# Fitting an antibody Fv to a Nocardiopsaceae anti-sigma factor antagonist

This site on a Nocardiopsaceae anti-sigma factor antagonist poses a mixed chemical problem: arginines and acidic residues sit beside hydrophobic helix surface and exposed loop backbone. A binder has to cover the greasy parts without leaving buried polar groups unpartnered. All structures and binding outcomes here are computed, not measured.

Target: MTSDISIRRENGVAVVTPVGEMDAVTSPALAEALDEVLSEGPEGVVVAFDKVGFCDSRCIGVLVAAFRQARDLGVGLVIAEPQQQVNRLFVIAGIDQVIPIMESVGKAVSSFAEAG

Starting Fv: VH: EVQLVESGGGLVQPGGSLRLSCAASGFTFSKDIMNWVRQAPGKGLEWVGEIEQLALFITTHYAESVKGRFTISRDDSKNSLYLQMNSLKTEDTAVYYCARRITYRDLRRSRDLWADPWGQGTTVTVSS VL: DIVMTQTPLSLSVTPGQPASISCKSSQSLNGRYASRRINWVLQKPGQSPQRLIYEASKRFSGVPDRFSGSGSGTDFTLKISRVEAEDVGVYYCMQVGSPSTFGQGTKLEIK

The two are predicted to dock like this:
């Protein structure tokens, strides 16, 4: 069963929204979605985590790989609106020291437009 | 003050092995992308490879010309970067530098730059 | 891999005169963020490389304002408005990435 992952585009910024639990079974779909949007040469990528209740080490690995790929393309990638429990795991894993974590999707999208 | 000091260069025969070291001081070693760059006699600069820690992950990447023969590693307790060179070829003759690549932490965007100082270099000569 | 091609490979300049060095990438560096990965470095005789320009156009601290960088897409330029004796050395453009790639270098000499 594939994860429910939506992609929308706003002012050249891709907003990728996974839903539910991101683990070894579901994280490959997130990786594929991020590969797809990055291949398009977006102005930026926002990974909206407001509907994600769980993210394990496989999910974190996908986010780190996508961040690294974005950096090599000269494209910014940020995480937006992680739920409290997921954000706590991000801090423990040190992801907040690597990938910007934003309080809202709207601000994240705007931050890429302001760089122009 | 930031310093990078390479060592371990020397003369080695083709097919041999050599291990280079880069001692680092004055910065947080684990947050930077550490690189090896070489310069053959009379030639330009050539990127050899990198090592980076991203959250819980340590990753390495290599130039195609050295992949499978060279291995980059680090030892945080010694604040040191290493380049293990195996199956050396005459084409590997060069001065080897270590250098760092950093990202500005006050920006919400991916941003990369190479920082000073580079190391002073250590010379590897591969000759029979 | 992105190939960076510099022209000229050698440049001889009278002190006080301008100099211009071109760097072309084999692929367009897409988007406004991609040019941020272009650096320029200088290697003075007998020394290790030192930084000059990042993000195609921004000078590092301590770099004189006679140095300027510009460009986007595939075409990047380093200019020195008035060459001084201490500017001698080899100038490299580079694309920062994995792999990072360097131009062949441009040797600047004083005539």
């Amino acid at each position: 069963m594939t994860s429910d992952i939506s992609i929308r585009r706003e002012n050249g910024v891709a907003v990728v929204t996974p839903v539910g639990e991101m683990d070894a079974v579901t994280s490959p779909a997130l990786a594929e979605a991020l590969d797809e949007v990055l291949s398009e040469g977006p102005e930026g990528v926002v990974v909206a985590f407001d509907k994600v209740g769980f993210c394990d080490s496989r999910c974190i690995g996908v986010l780190v790989a996508a961040f690294r790929q974005a950096r090599d393309l000269g494209v910014g990638l940020v995480i937006a609106e992680p739920q409290q429990q997921v954000n706590r795991l991000f801090v423990i894993a040190g992801i907040d020291q690597v990938i910007p974590i934003m309080e809202s999707v709207g601000k994240a999208v705007s931050s890429f437009a302001e760089a122009g | 003050e930031v310093q990078l000091v390479e060592s371990g260069g020397g003369l080695v025969q083709p097919g041999g092995s050599l291990r280079l070291s880069c001692a680092a001081s004055g910065f947080t070693f684990s947050k930077d992308i550490m690189n090896w760059v070489r310069q053959a006699p009379g030639k330009g600069l050539e990127w050899v490879g990198e090592i980076e820690q991203l959250a819980l992950f340590i990753t390495t990447h290599y130039a195609e010309s050295v992949k499978g023969r060279f291995t980059i590693s680090r030892d945080d307790s010694k604040n040191s970067l290493y380049l293990q060179m195996n199956s050396l070829k005459t084409e590997d003759t060069a001065v080897y530098y270590c250098a760092r690549r950093i990202t500005y932490r006050d920006l919400r965007r991916s941003r990369d730059l190479w920082a000073d100082p580079w190391g002073q270099g250590t010379t590897v000569t591969v000759s029979s | 891999d992105i190939v960076m091609t510099q022209t000229p490979l050698s440049l001889s300049v009278t002190p006080g005169q301008p100099a211009s060095i071109s760097c072309k990438s084999s692929q367009s560096l897409n988007g406004r963020y991609a040019s941020r990965r272009i650096n320029w470095v200088l290697q003075k005789p007998g020394q290790s490389p030192q930084r000059l320009i990042y993000e195609a156009s921004k000078r590092f601290s301590g770099v004189p304002d006679r140095f300027s960088g510009s460009g986007s897409g595939t075409d990047f330029t380093l200019k020195i408005s008035r060459v001084e004796a201490e500017d001698v050395g080899v100038y490299y453009c580079m694309q920062v990435g994995s792999p990072s790639t360097f131009g062949q270098g441009t040797k600047l000499e004083i005539k």

Numbering is sequential along each chain, not an antibody scheme. Swaps are always in the binder.

## Heavy-chain D112N, light-chain S35I+R37Q+P99T

Basically, these swaps push predicted binding upward, and they carry forward. Heavy-chain Asp112 only grazes target Arg71, whereas Asn hydrogen-bonds to its backbone. Light-chain Gln37 keeps the arginine's bond to the target Asp72 backbone, while positions 35 and 99 make no lasting contact before or after. The new bond may help, but no swap is isolated.

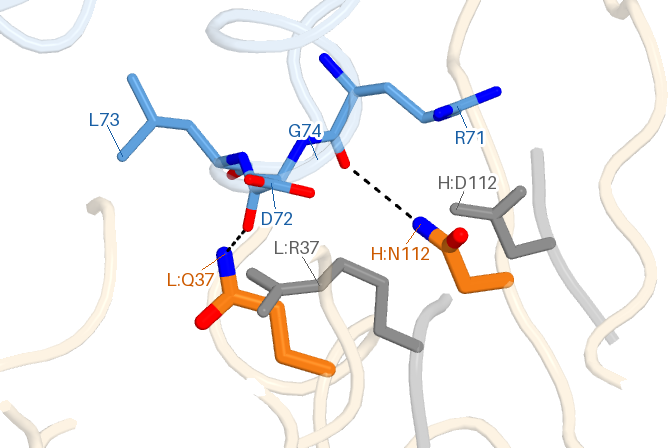
Light-chain R37Q and heavy-chain D112N, with old side chains gray, new ones orange and target residues, including Arg71 and Asp72, blue. Each close-up shows one of several predicted models, with close polar atoms joined by dashes; the text counts only contacts that most of the models share.

## Heavy-chain T59L+R108I+R109K, light-chain S98Y

This variant is predicted to be a far weaker binder than the running best. It yields no reliable structure, so its contacts are unknown. Beforehand, heavy-chain Thr59 lies against target Arg68, both swapped arginines are peripheral, and light-chain Ser98 hydrogen-bonds to target Asp72. Tyrosine may be too large there.

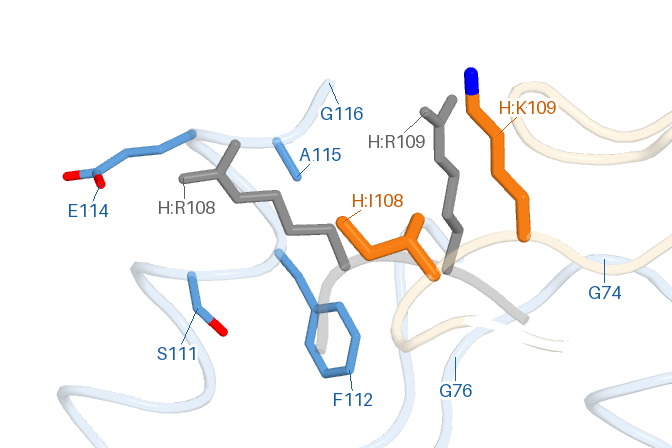
Heavy-chain R108I+R109K near target Gly74, Ser111 and Phe112.

## Heavy-chain E50Q+L54Y+F57M, light-chain Y33H

With these swaps, modeled association seems to deteriorate sharply, and the binder cannot be placed reliably. They alter heavy-chain Glu50, which pairs with target Arg68, heavy-chain Leu54 and Phe57, which cover target Val64, and light-chain Tyr33, which bonds to target Glu43. Any could matter.

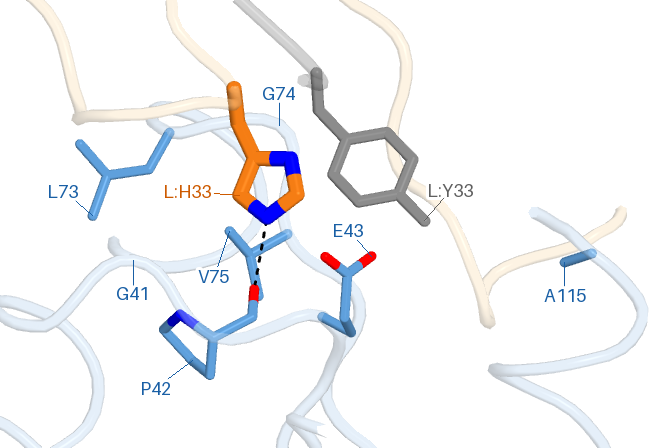
Light-chain Y33H near target Glu43 and Gly74.

## Heavy-chain R108L+S110P

Basically, R108L+S110P pushes predicted binding upward, giving a new running best. In CDR-H3, Leu108 settles against target Ser111, Phe112 and Ala115, where arginine hardly engages. Pro110 keeps serine's contact with target Arg71 and adds Gly74, Val75 and Gly76. Better nonpolar coverage is a plausible cause, and proline may also stiffen the loop.

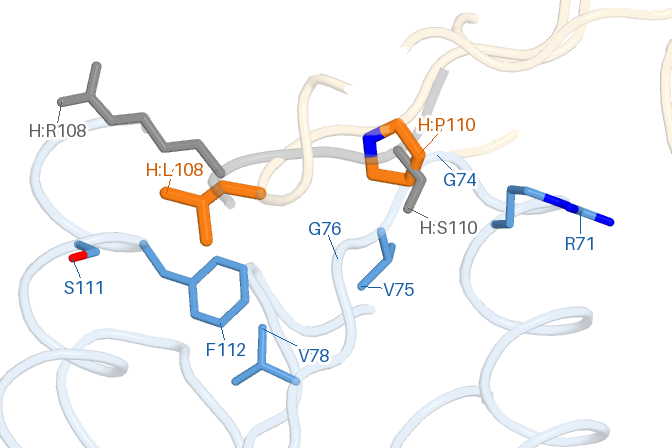
Heavy-chain R108L+S110P near target Arg71, Val75 and Phe112.

## Heavy-chain T103D+R109S, light-chain Y33M+G97A

This variant is computed to bind more weakly than the running best. Heavy-chain Asp103 loses threonine's contact with target Arg71 despite the complementary charge, and Ser109 loses a faint touch on target Gly74. Light-chain Met33 retains nonpolar contacts but drops tyrosine's bond to the target Pro42 backbone. Closer contact between light-chain Ala97 and target Asp72 apparently cannot compensate.

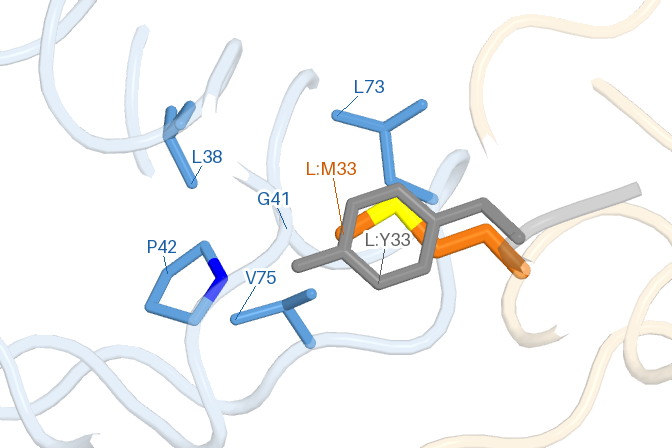
Light-chain Y33M near target Gly41, Pro42 and Val75.

## Heavy-chain L56D+R105L+L107G+P110Y

With L56D+R105L+L107G+P110Y, predicted association seems to deteriorate. Asp56 only skims target Ala93, a nonpolar spot that leucine covers and that probably suits a charge poorly. Leu105 loses a faint contact with target Gln97, and Gly107 gives up target Pro100. Tyr110 reaches target Phe67 but leaves Gly74 and Val75.

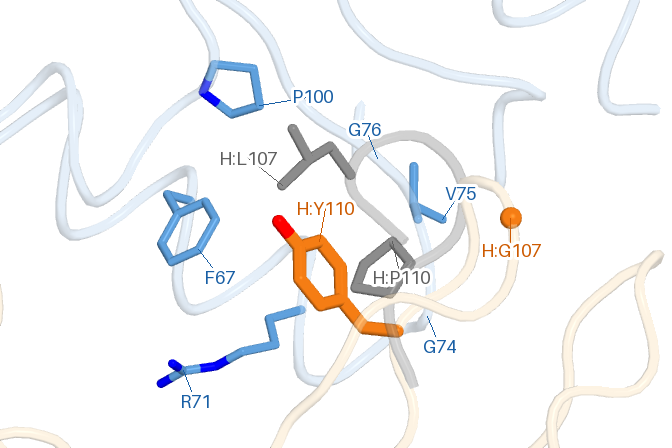
Heavy-chain P110Y+L107G near target Phe67, Arg71 and Pro100.

## Heavy-chain F57A+P110N, light-chain Y33L+G97K

Basically, this set pushes predicted binding steeply downward, leaving no trustworthy structure. Alanine removes the heavy-chain Phe57 ring that covers target Ile60 and Val64, a plausible cost. However, heavy-chain Pro110 and light-chain Tyr33, both against target Val75, change too, as does light-chain Gly97 beside target Asp72.

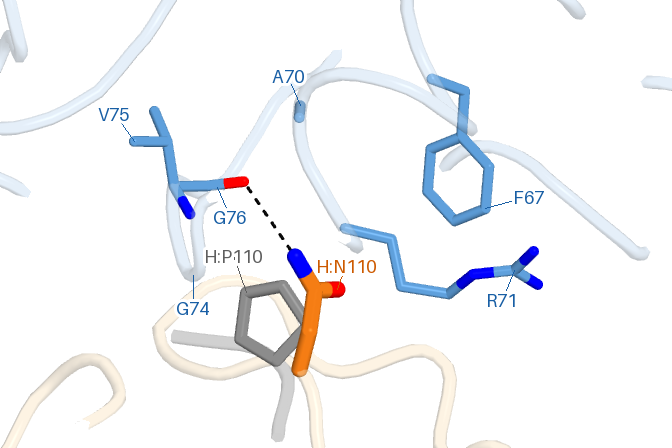
Heavy-chain P110N near target Arg71, Gly74 and Val75.

## Heavy-chain L56F+F57Y+L108G, light-chain R36Y

This variant is about level with the running best in predicted binding and is not kept. Heavy-chain Phe56 still covers target Ala93, and Tyr57 adds hydrogen bonds to the backbone of target Ser57 and Gly61. Meanwhile, heavy-chain Gly108 surrenders most of leucine's contact, and light-chain Tyr36 loses arginine's bond to target Gly74. Gains and losses may cancel.

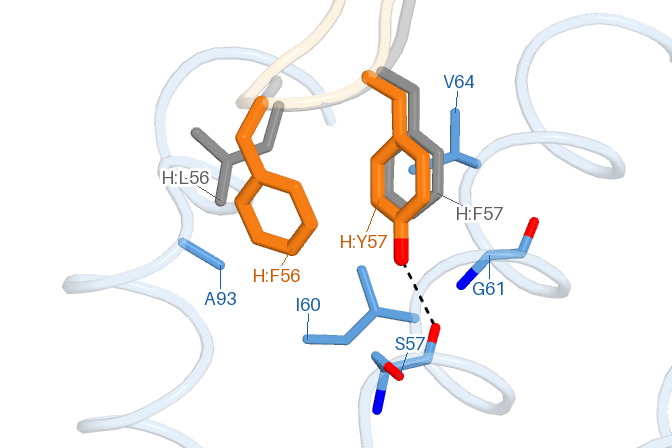
Heavy-chain F57Y+L56F near target Ser57, Gly61 and Ala93.

## Heavy-chain E52Y+L108F

With E52Y+L108F, modeled association seems to deteriorate greatly. Tyr52 still touches target Arg68 and Arg71, even hydrogen-bonding to the latter, but glutamate's salt bridges are gone. Phe108 reaches target Val78 and Met102, while light-chain Gln37 and Ser98 lose bonds to target Asp72. Lost charge pairing is my main suspect.

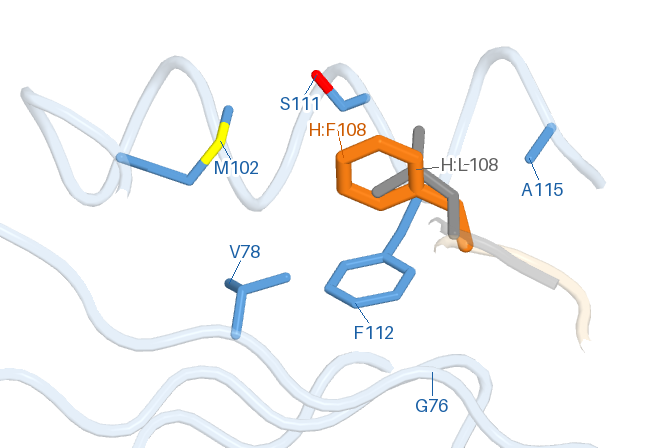
Heavy-chain L108F near target Val78, Met102 and Phe112.

## Heavy-chain E50Q+N112M, light-chain Q37K+V96R

Basically, these swaps push predicted binding downward. Heavy-chain Gln50 loses the salt bridge to target Arg68. Heavy-chain Met112 and light-chain Lys37 lose bonds to the backbone of target Arg71 and Asp72, respectively. Light-chain Arg96, like valine, stays marginal, so the added positive charges find no salt bridge.

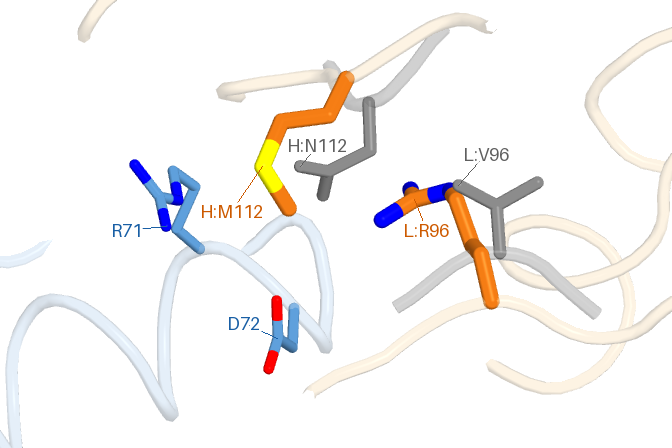
Heavy-chain N112M and light-chain V96R near target Arg71 and Asp72.

## Heavy-chain E52R+L107I

The E52R+L107I variant is predicted to be a much weaker binder than the running best, with no dependable structure. Arginine replaces the acid paired with target Arg68 and Arg71, so repulsion seems a likelier cause than the conservative swap beside target Pro100.

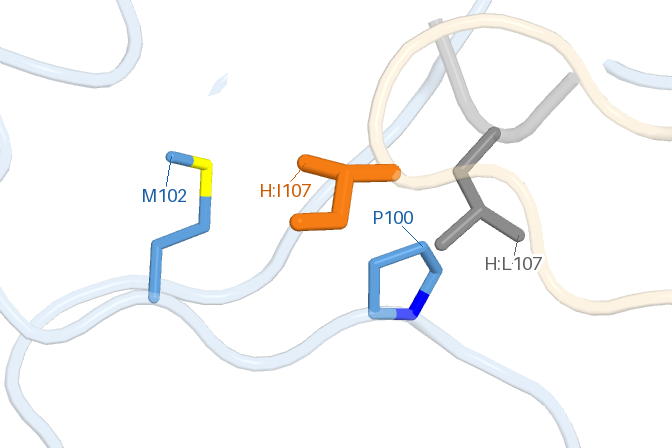
Heavy-chain L107I near target Pro100 and Met102.

## Heavy-chain P110W, light-chain Q37L

With P110W+Q37L, predicted association seems to hold, and the running best stays. Trp110 trades the target's Gly74–Gly76 loop for Phe67 and Val98, bonding to the latter's backbone. Leu37 exchanges a hydrogen bond for nonpolar contact with target Asp72 and Leu73. It looks like an even trade.

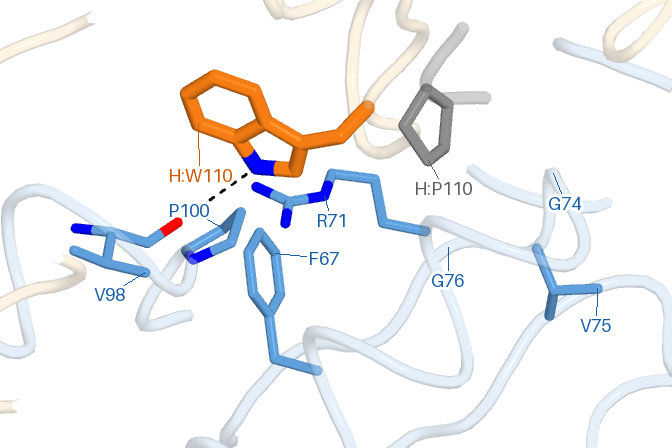
Heavy-chain P110W near target Phe67, Arg71 and Val98.

## Heavy-chain L107G, light-chain R32K

Basically, L107G+R32K pushes predicted binding upward, and both swaps are kept. Lys32 preserves the salt bridge to target Glu43. Gly107 lets go of target Pro100, but heavy-chain Arg105 takes over, Leu108 reaches target Val78, and Thr59 bonds to target Arg68. Glycine may let the loop resettle, although it also appears in an earlier losing variant and is never tested alone.

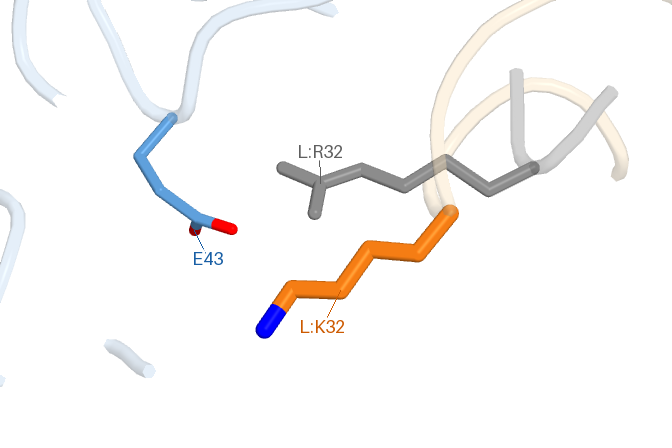
Light-chain R32K near target Glu43, with the old binder laid onto the new pose.

## Heavy-chain E52D, light-chain G97Y

The E52D+G97Y variant is predicted to bind far more weakly than the running best. Asp52 keeps the salt bridges to target Arg68 and Arg71. Tyr97 presses against target Asp72 and Leu73, where glycine hardly reaches, and neighboring light-chain Ser98 loses its bonds to that aspartate. Crowding could explain this, though the shorter acid may contribute.

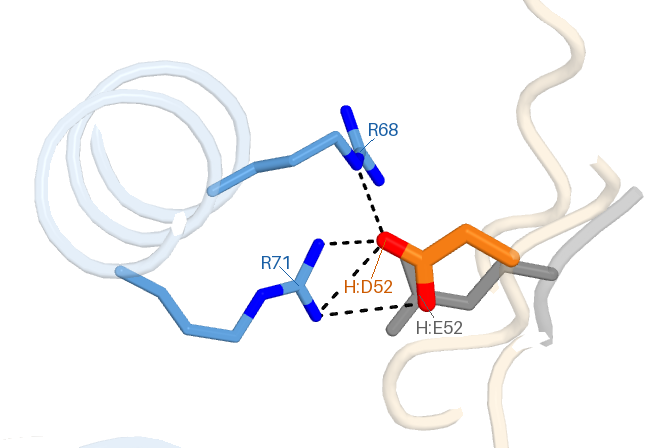
Heavy-chain E52D near target Arg68 and Arg71.

## The overall best and what the predictions favor

The best design carries heavy-chain L107G+R108L+S110P+D112N and light-chain R32K+S35I+R37Q+P99T. It is predicted to bind far better than the start, with a confidently modeled interface.

Final Fv: VH: EVQLVESGGGLVQPGGSLRLSCAASGFTFSKDIMNWVRQAPGKGLEWVGEIEQLALFITTHYAESVKGRFTISRDDSKNSLYLQMNSLKTEDTAVYYCARRITYRDGLRPRNLWADPWGQGTTVTVSS VL: DIVMTQTPLSLSVTPGQPASISCKSSQSLNGKYAIRQINWVLQKPGQSPQRLIYEASKRFSGVPDRFSGSGSGTDFTLKISRVEAEDVGVYYCMQVGSTSTFGQGTKLEIK

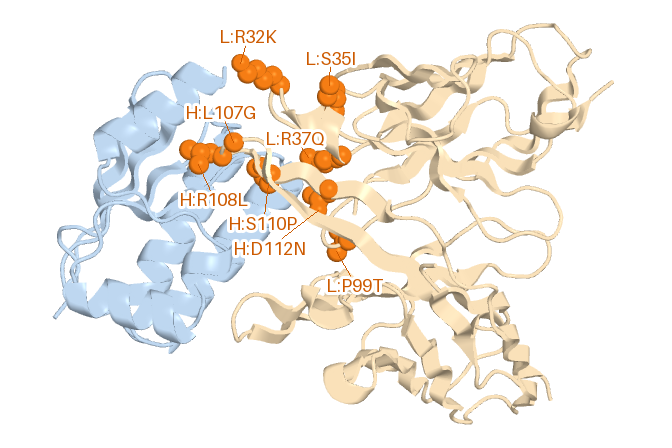
The final complex, with the target pale blue, the binder pale orange and side chains that differ from the start as orange spheres.

The predictions favor glutamate at heavy-chain 52, facing target Arg68 and Arg71. Every variant replacing it fares far worse, though always with another swap present. Nearby, they favor nonpolar or aromatic side chains at heavy-chain 54, 56 and 57, covering target Ile60, Val64, Ala93 and Val98. In CDR-H3, they favor Leu108 against target Phe112 and Pro110 against the target's Gly74 loop.

Around the polar edge, they favor neutral hydrogen-bonding groups: heavy-chain Asn112 for the target Arg71 backbone, and light-chain Gln37 and Ser98 for target Asp72. A positive residue at light-chain 32 suits target Glu43.

Since the swaps come in groups, the cautions are inferences: avoid removing or reversing the charge at heavy-chain 52, putting an acid at 56, stripping the ring from 57, or adding bulk at light-chain 97 and 98.